Designing a nanobody against the acetyltransferase YdaF

The target is YdaF, a putative bacterial ribosomal N-acetyltransferase. Its site mixes aromatic and aliphatic side chains with acidic ones across helices, strands and loops. How can a nanobody cover the greasy parts without burying polar groups that lack partners? All structures and outcomes here are computed rather than measured.

Target sequence: MNYWQAETIRLRGVEPEDAQHFFRWNQDSERARQLDFVWPPISLSSVEGWAMEQSAQKFKDDAFHWVIETLDGQPVGSISTHDCNLRNGTFSYGVDVAEEHRGNGYAAEAIRLILRYYFEELRYHKVNVGVHSYNEASLRLHERLGFVREGALREAVYTRGRRYDMILFGMTADEFRDNESRLSARPDPR

Starting nanobody: QVQLVESGGGLVQAGGSLRLSCAASERTSGIVAMGWFRQAPGKEREFVAAINLYDGNTDYADSVKGRFTISRDNNKNTISLQMNSLKPEDTAVYYCAAQQLWARGIFLRLKEHWGQGTQVTVSS

The predicted pose of the binder on its target:
Amino acid sequence: MNYWQAETIRLRGVEPEDAQHFFRWNQDSERARQLDFVWPPISLSSVEGWAMEQSAQKFKDDAFHWVIETLDGQPVGSISTHDCNLRNGTFSYGVDVAEEHRGNGYAAEAIRLILRYYFEELRYHKVNVGVHSYNEASLRLHERLGFVREGALREAVYTRGRRYDMILFGMTADEFRDNESRLSARPDPR
Amino acid sequence: QVQLVESGGGLVQAGGSLRLSCAASERTSGIVAMGWFRQAPGKEREFVAAINLYDGNTDYADSVKGRFTISRDNNKNTISLQMNSLKPEDTAVYYCAAQQLWARGIFLRLKEHWGQGTQVTVSS
Repeated sequence: MNYWQAETIRLRGVEPEDAQHFFRWNQDSERARQLDFVWPPISLSSVEGWAMEQSAQKFKDDAFHWVIETLDGQPVGSISTHDCNLRNGTFSYGVDVAEEHRGNGYAAEAIRLILRYYFEELRYHKVNVGVHSYNEASLRLHERLGFVREGALREAVYTRGRRYDMILFGMTADEFRDNESRLSARPDPR
Repeated sequence: QVQLVESGGGLVQAGGSLRLSCAASERTSGIVAMGWFRQAPGKEREFVAAINLYDGNTDYADSVKGRFTISRDNNKNTISLQMNSLKPEDTAVYYCAAQQLWARGIFLRLKEHWGQGTQVTVSS
């Protein structure tokens, strides 16, 4: 059984051909604002170079980049890990699903897969996630997945002439295990 | 983190040659371009040469075209700058730079990394 396959999606490695998907997705500046920042345009040539490099995957620092795709092969988004600290056993991730594919639970499935991998296969202890205070969908998603709100970095985000908070969430390996027991016991219509 | 290590600088007579090298400290995901800048005392830092690591395209400042050649070693994230027909006005600290493209979710962002610099001195 494929470890990276869930109920409706699978996670796979980046292929060079994914450059077209990432290039198109990166043109949605309002979505970029919600998840990161509004950045200057990135050329297709740069995205092609990045995808080729990602297809060769590096394993030295435990950080990985996956494409989220539906079971019939449709690429719908991406999830990646970063700030993997082996000494402390902590990591972070970033995830998004393209606008036309949202509302199907894909991000939740992707997050649960990578949490299982880092907690059960790599022996990490805790995940940390920051969410912009105005990204209400992501706030609800992390609460629903059982993340604990740990605080806020006040006025840490600037956009459109205003400052906003970064909301801090965390989950320990024990909390993940408890949450998975609860989520697996609920045969939800989702 | 990307760390860049330059080597190959030194003292050379006008008309001579030097070869600079720059390596990323380890294989690092997402480096899409590398290049060289230089800064002479009392002057602004100026572009010298760059190479795109995936399509191989190069670019050079007009002042070095025909004399300098940038090249890469794909296996090590290493670039070199062959500097021929050196002139006293090429005297400067030469900095290696790299552009890294990395993702958070579906969004890519560009980070620039700089080396410590290596002195090149061209004497008359």

Numbering runs sequentially along each chain, not by an antibody scheme. Mutations are always in the binder, and each round is compared with the working design, the best so far.

1. The starting design has no reliable pose, so F107, in CDR3, has no assignable contacts. Should F107G be expected to gain binding? No, it is predicted to be neutral. The pose stays uncertain, and the mutation is dropped.

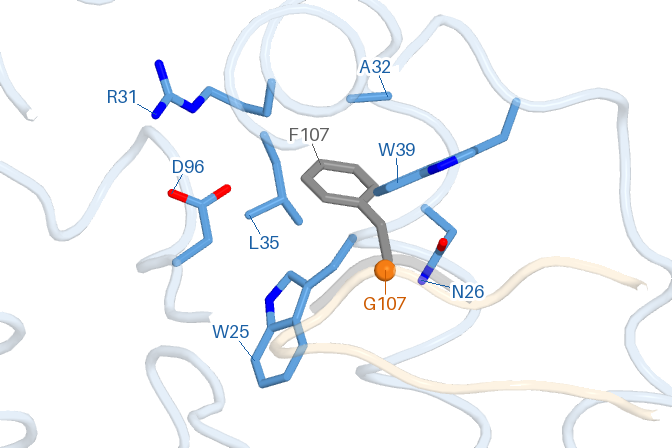
F107G near target W25, N26 and D96, with the old side chain gray, the new one orange and target residues blue, as in all close-ups. These views use one predicted model apiece and draw its polar contacts as dashes; some don't hold up in repeat predictions, and the text doesn't count them.

2. Does F107P, at the same unplaced position, hurt predicted binding? Yes, it suffers. With the pose still unsettled, no contacts explain why, though proline may restrict the loop awkwardly here.

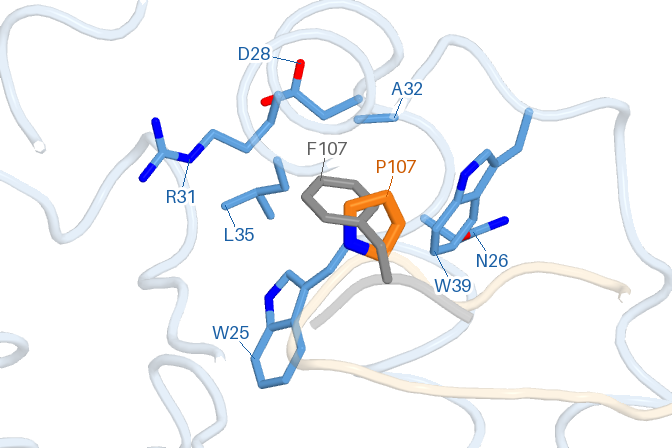
F107P near target W25, N26 and R31.

3. L110, also in CDR3, has no assignable partner either. Is L110P predicted to bind more tightly than the working design? Yes, and it is kept. A credible pose appears, with P110 against the target's W39. Proline's ring suits an aromatic face, and its rigidity may steady the loop.

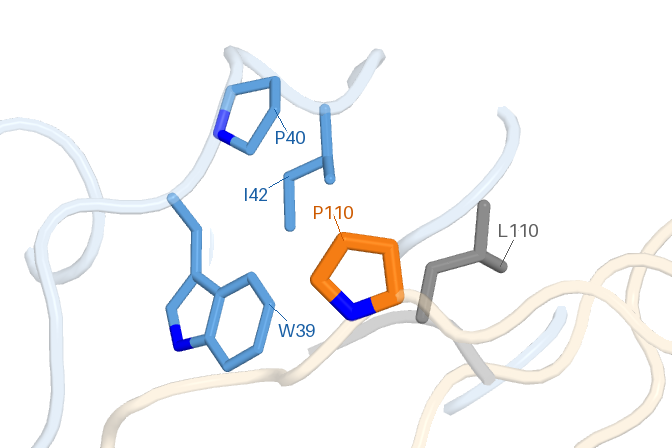
L110P beside target W39, P40 and I42.

4. In CDR3, A103 rests on the target's W50, while L108 contacts target N26, I42, V47 and W50 and hydrogen-bonds to N26 through its backbone. Could A103L with L108N weaken the interaction? Yes, predicted binding falls sharply, and the pose becomes unreliable. Crowding at 103 or a polar amide in greasy surroundings at 108 could be responsible.

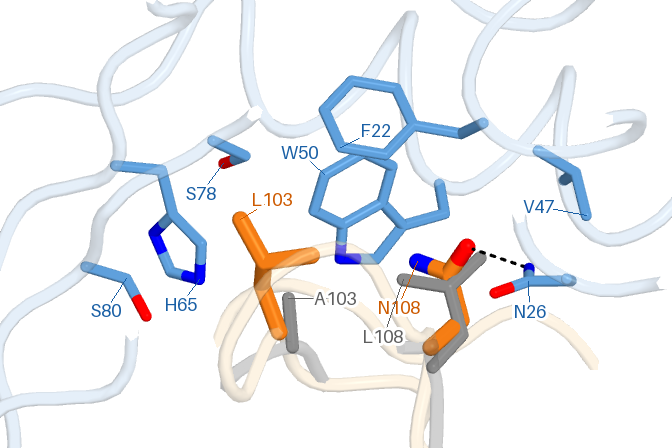
A103L and L108N near target N26, V47 and W50.

5. Should L108V alone, in that same hydrophobic cluster, count as a gain? No, it is predicted to lose binding, and again there is no dependable pose. Valine is hydrophobic too, so leucine's length and shape probably matter.

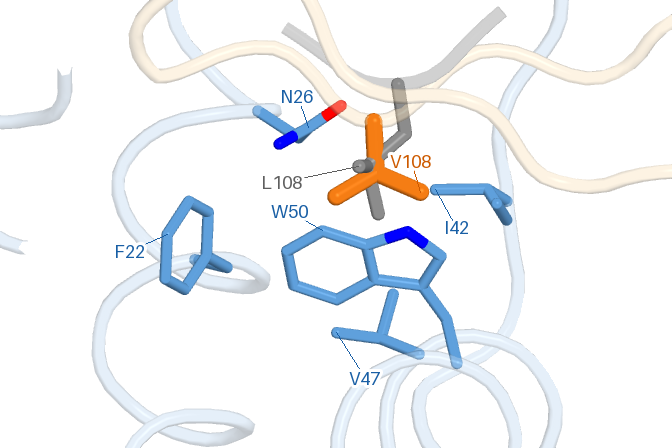
L108V among target N26, I42, V47 and W50.

6. In CDR3, W102 grazes the target's W50, and G105's backbone hydrogen-bonds to target H65, S78 and S80. Before ordering W102F with G105Y, ask: do they hurt? Yes, modelled binding suffers and the pose turns doubtful. A backbone so close to the target may leave no room for tyrosine, though W102F could also contribute.

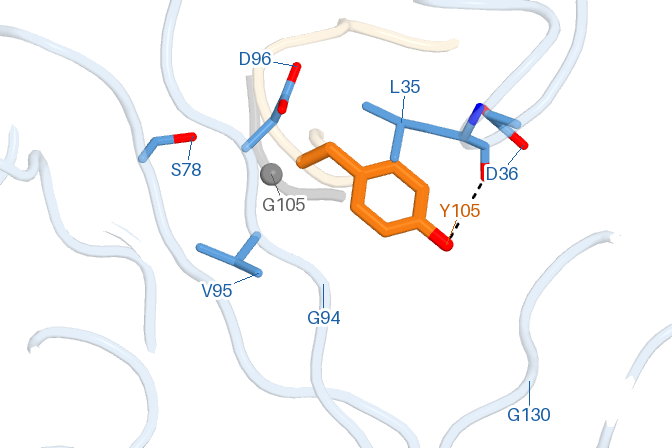
G105Y near target S78, G94 and D96.

7. R104, in CDR3, hydrogen-bonds to the target's H82, and F107 now lies against target N26, R31, A32, L35 and D96. Does R104S with F107R bind more tightly in the model? Yes, and both are carried forward. R107 forms a salt bridge with target D96 and a hydrogen bond to W25's backbone, still touching A32 and L35. S104 makes only faint contacts, while binder W102 settles on target H82. Pairing the acid plausibly helps, but neither mutation is tested alone.

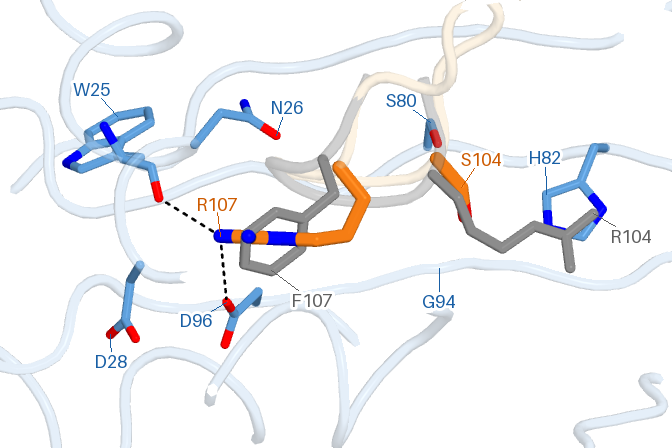
R104S and F107R near target W25, H82 and D96.

8. R109, in CDR3, lies on the target's W39 and forms a salt bridge with its D36. Could R109S weaken the interaction? Unlikely; predicted binding stays similar, and R109 remains. Serine still touches W39 and hydrogen-bonds to D36, which may make up for the lost charge pair.

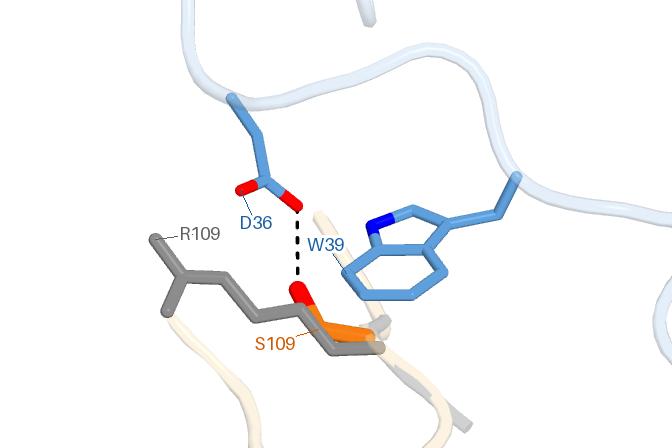
R109S beside target D36 and W39.

9. N52, in CDR2, hydrogen-bonds to the target's S45. Should N52Q be expected to gain binding? No, it is neutral in the model and is not adopted here. Glutamine only brushes S45, suggesting that the bond contributes little.

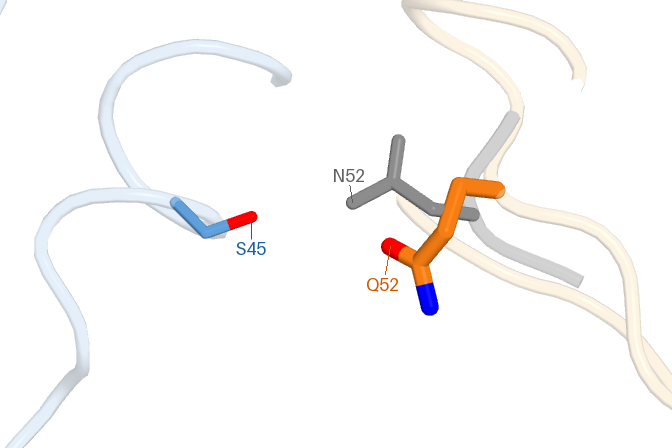
N52Q beside target S45.

10. S104 skims the target's strands, R109 pairs with target D36, and I106 sits against target W25, G77, D96 and V97. Do S104M, I106W and R109I together hurt? Yes, predicted binding suffers badly. M104 touches target G94, I109 cannot pair with D36, and W106 reaches target F22 and hydrogen-bonds to D96. Binder R107 loses its bonds to D96 and W25, so the bulky tryptophan may displace it, though the blame cannot be separated.

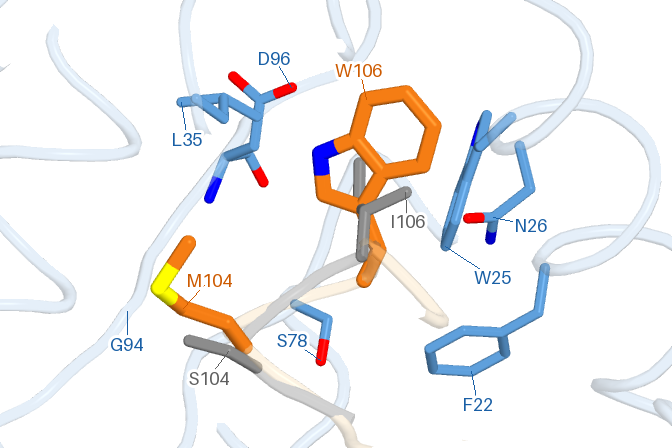
S104M and I106W near target F22, G94 and D96.

11. Y54, in CDR2, touches the target's G49 and M52; L101, in CDR3, covers target S46, V47 and W50; and L108 occupies the neighboring cluster. Is the variant with Y54L, L101I and L108Y expected to bind more tightly? No, it is predicted to be much weaker, with no trustworthy pose. Any of the three could matter, but every replacement of L108 tried has come with a lost pose.

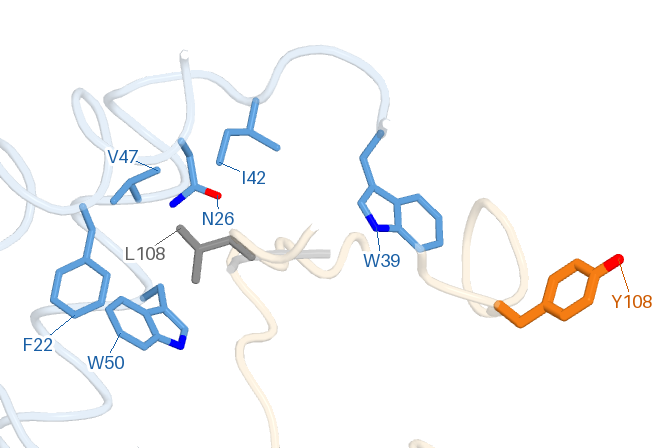
L108Y, laid onto the earlier design's pose, among target N26, I42, V47 and W50.

12. In CDR1, T28's backbone hydrogen-bonds to the target's K60, and V32 rests on target S46, G49 and W50. Could T28H with V32S weaken the interaction? Yes, the model indicates that it does. Neither new residue holds a steady contact. Serine is probably a poor cover for that helix face, although losing the K60 bond may count too.

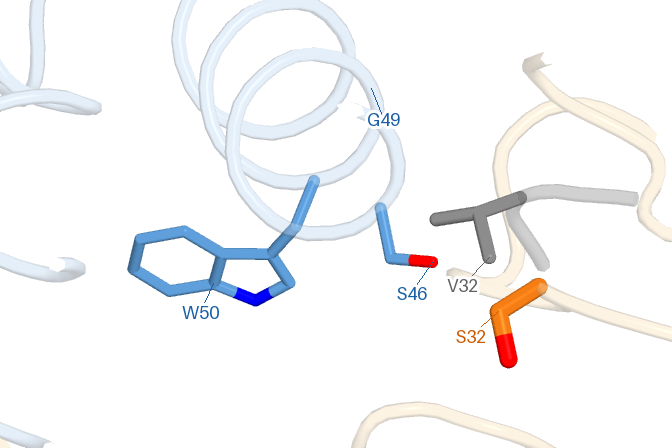
V32S beside target S46, G49 and W50.

13. P110 now nestles against the target's W39 and I42. Should P110D be considered a gain? No, it loses a great deal of predicted binding. The pose is uncertain, as it was with leucine here, which suggests that proline's ring or rigidity matters beyond hydrophobicity.

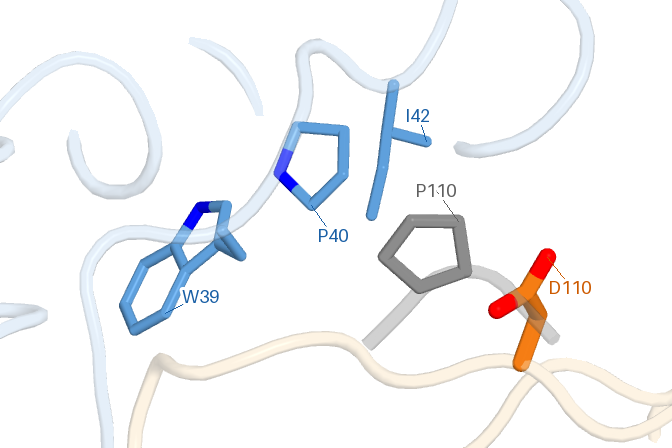
P110D beside target W39, P40 and I42.

14. The backbone of I31, in CDR1, hydrogen-bonds to the target's E53; in CDR2, N52 bonds to target S45 and D55 grazes it. Do I31L, N52Q and D55L together hurt? No, they are predicted to help greatly, and all are kept. L55 lies on target S45, E48 and G49, Q52 brushes S45, and L31 has no steady contact, while binder S29 gains a hydrogen bond to E53. N52Q was neutral alone. Replacing an acid near E48 with a packing side chain is an appealing explanation, but I31L may share the credit.

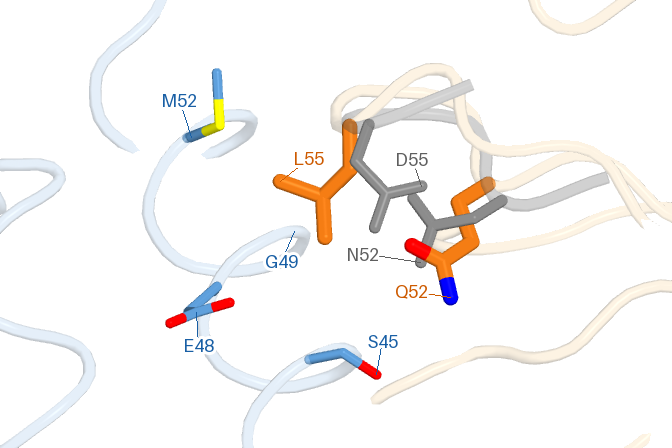
D55L and N52Q near target S45, E48 and G49.

15. Y54 now leans on the target's E53, L55 covers the same helix, and R109 pairs with target D36. Does combining Y54L, L55S and R109V tighten modelled binding? No, it becomes far weaker. L54 touches target G49 and M52, S55 loses steady contact, and V109 keeps only W39. Binder R107 also loses its salt bridge to D96, and S29 its bond to E53. Uncovering the helix may be one of several costs.

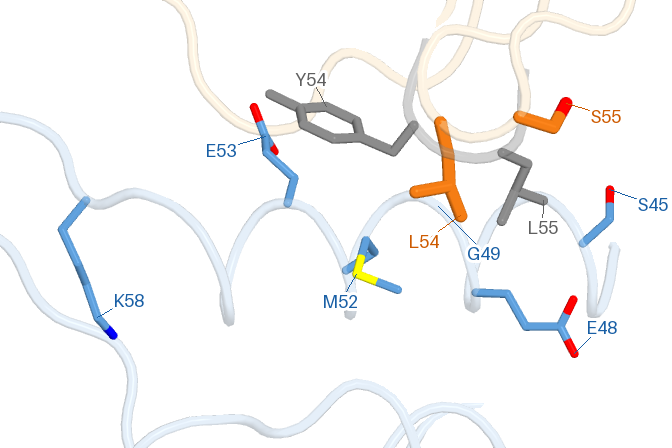
Y54L and L55S near target E48, G49, M52 and E53.

16. In CDR1, S29 hydrogen-bonds to the target's E53 and Q54, and G30's backbone to E53; R107 pairs with target D96. Could S29H, G30S and R107N weaken the interaction? Yes, predicted binding drops. H29 and S30 make only glancing contacts, N107 touches target L35 and D36 instead, and binder R27 loses its salt bridge to target D61. These lost polar pairings probably add up.

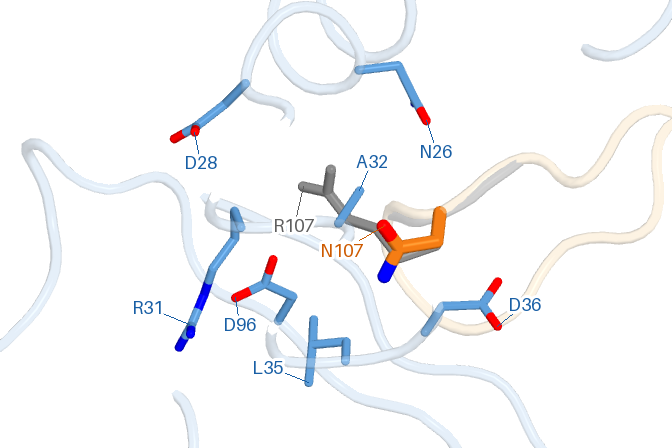
R107N near target L35, D36 and D96.

The best design comes from round 14 and carries I31L, N52Q, D55L, R104S, F107R and L110P. It has a confident modelled interface and is predicted to bind far better than the start.

Final nanobody: QVQLVESGGGLVQAGGSLRLSCAASERTSGLVAMGWFRQAPGKEREFVAAIQLYLGNTDYADSVKGRFTISRDNNKNTISLQMNSLKPEDTAVYYCAAQQLWASGIRLRPKEHWGQGTQVTVSS

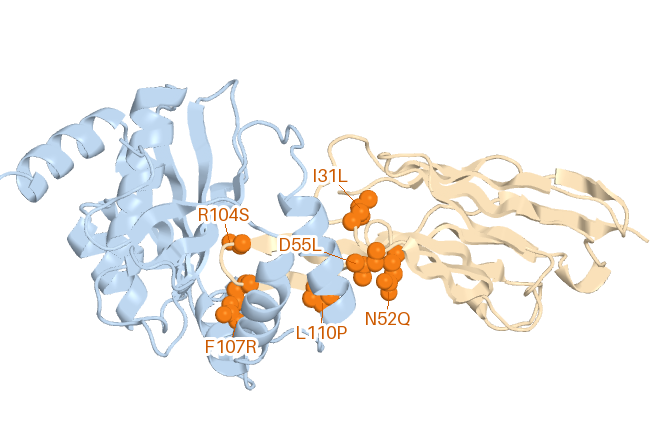
The final complex, with the target pale blue, the binder pale orange and side chains that differ from the start as orange spheres.

What does YdaF want from a binder? The predictions favor an interface led by CDR3, with leucine at 108 among target I42, V47 and W50, and proline at 110 against target W39 and I42. These two have the most direct support. Evidence from combined mutations also favors glycine at 105 against the strands, isoleucine at 106, and arginine at 107 to pair with target D96. Position 109 accepts arginine or serine, both able to bond with target D36.

Along the target helix from S45 to Q54, the predictions favor hydrophobic cover from binder V32, L55, L101 and A103, with small residues at 29 and 30 hydrogen-bonding to target E53. They argue against reshaping L108, replacing P110 with an acid or putting proline at 107. More tentatively, they discourage added bulk at 103, 105 and 106, and serine at 32 or 55.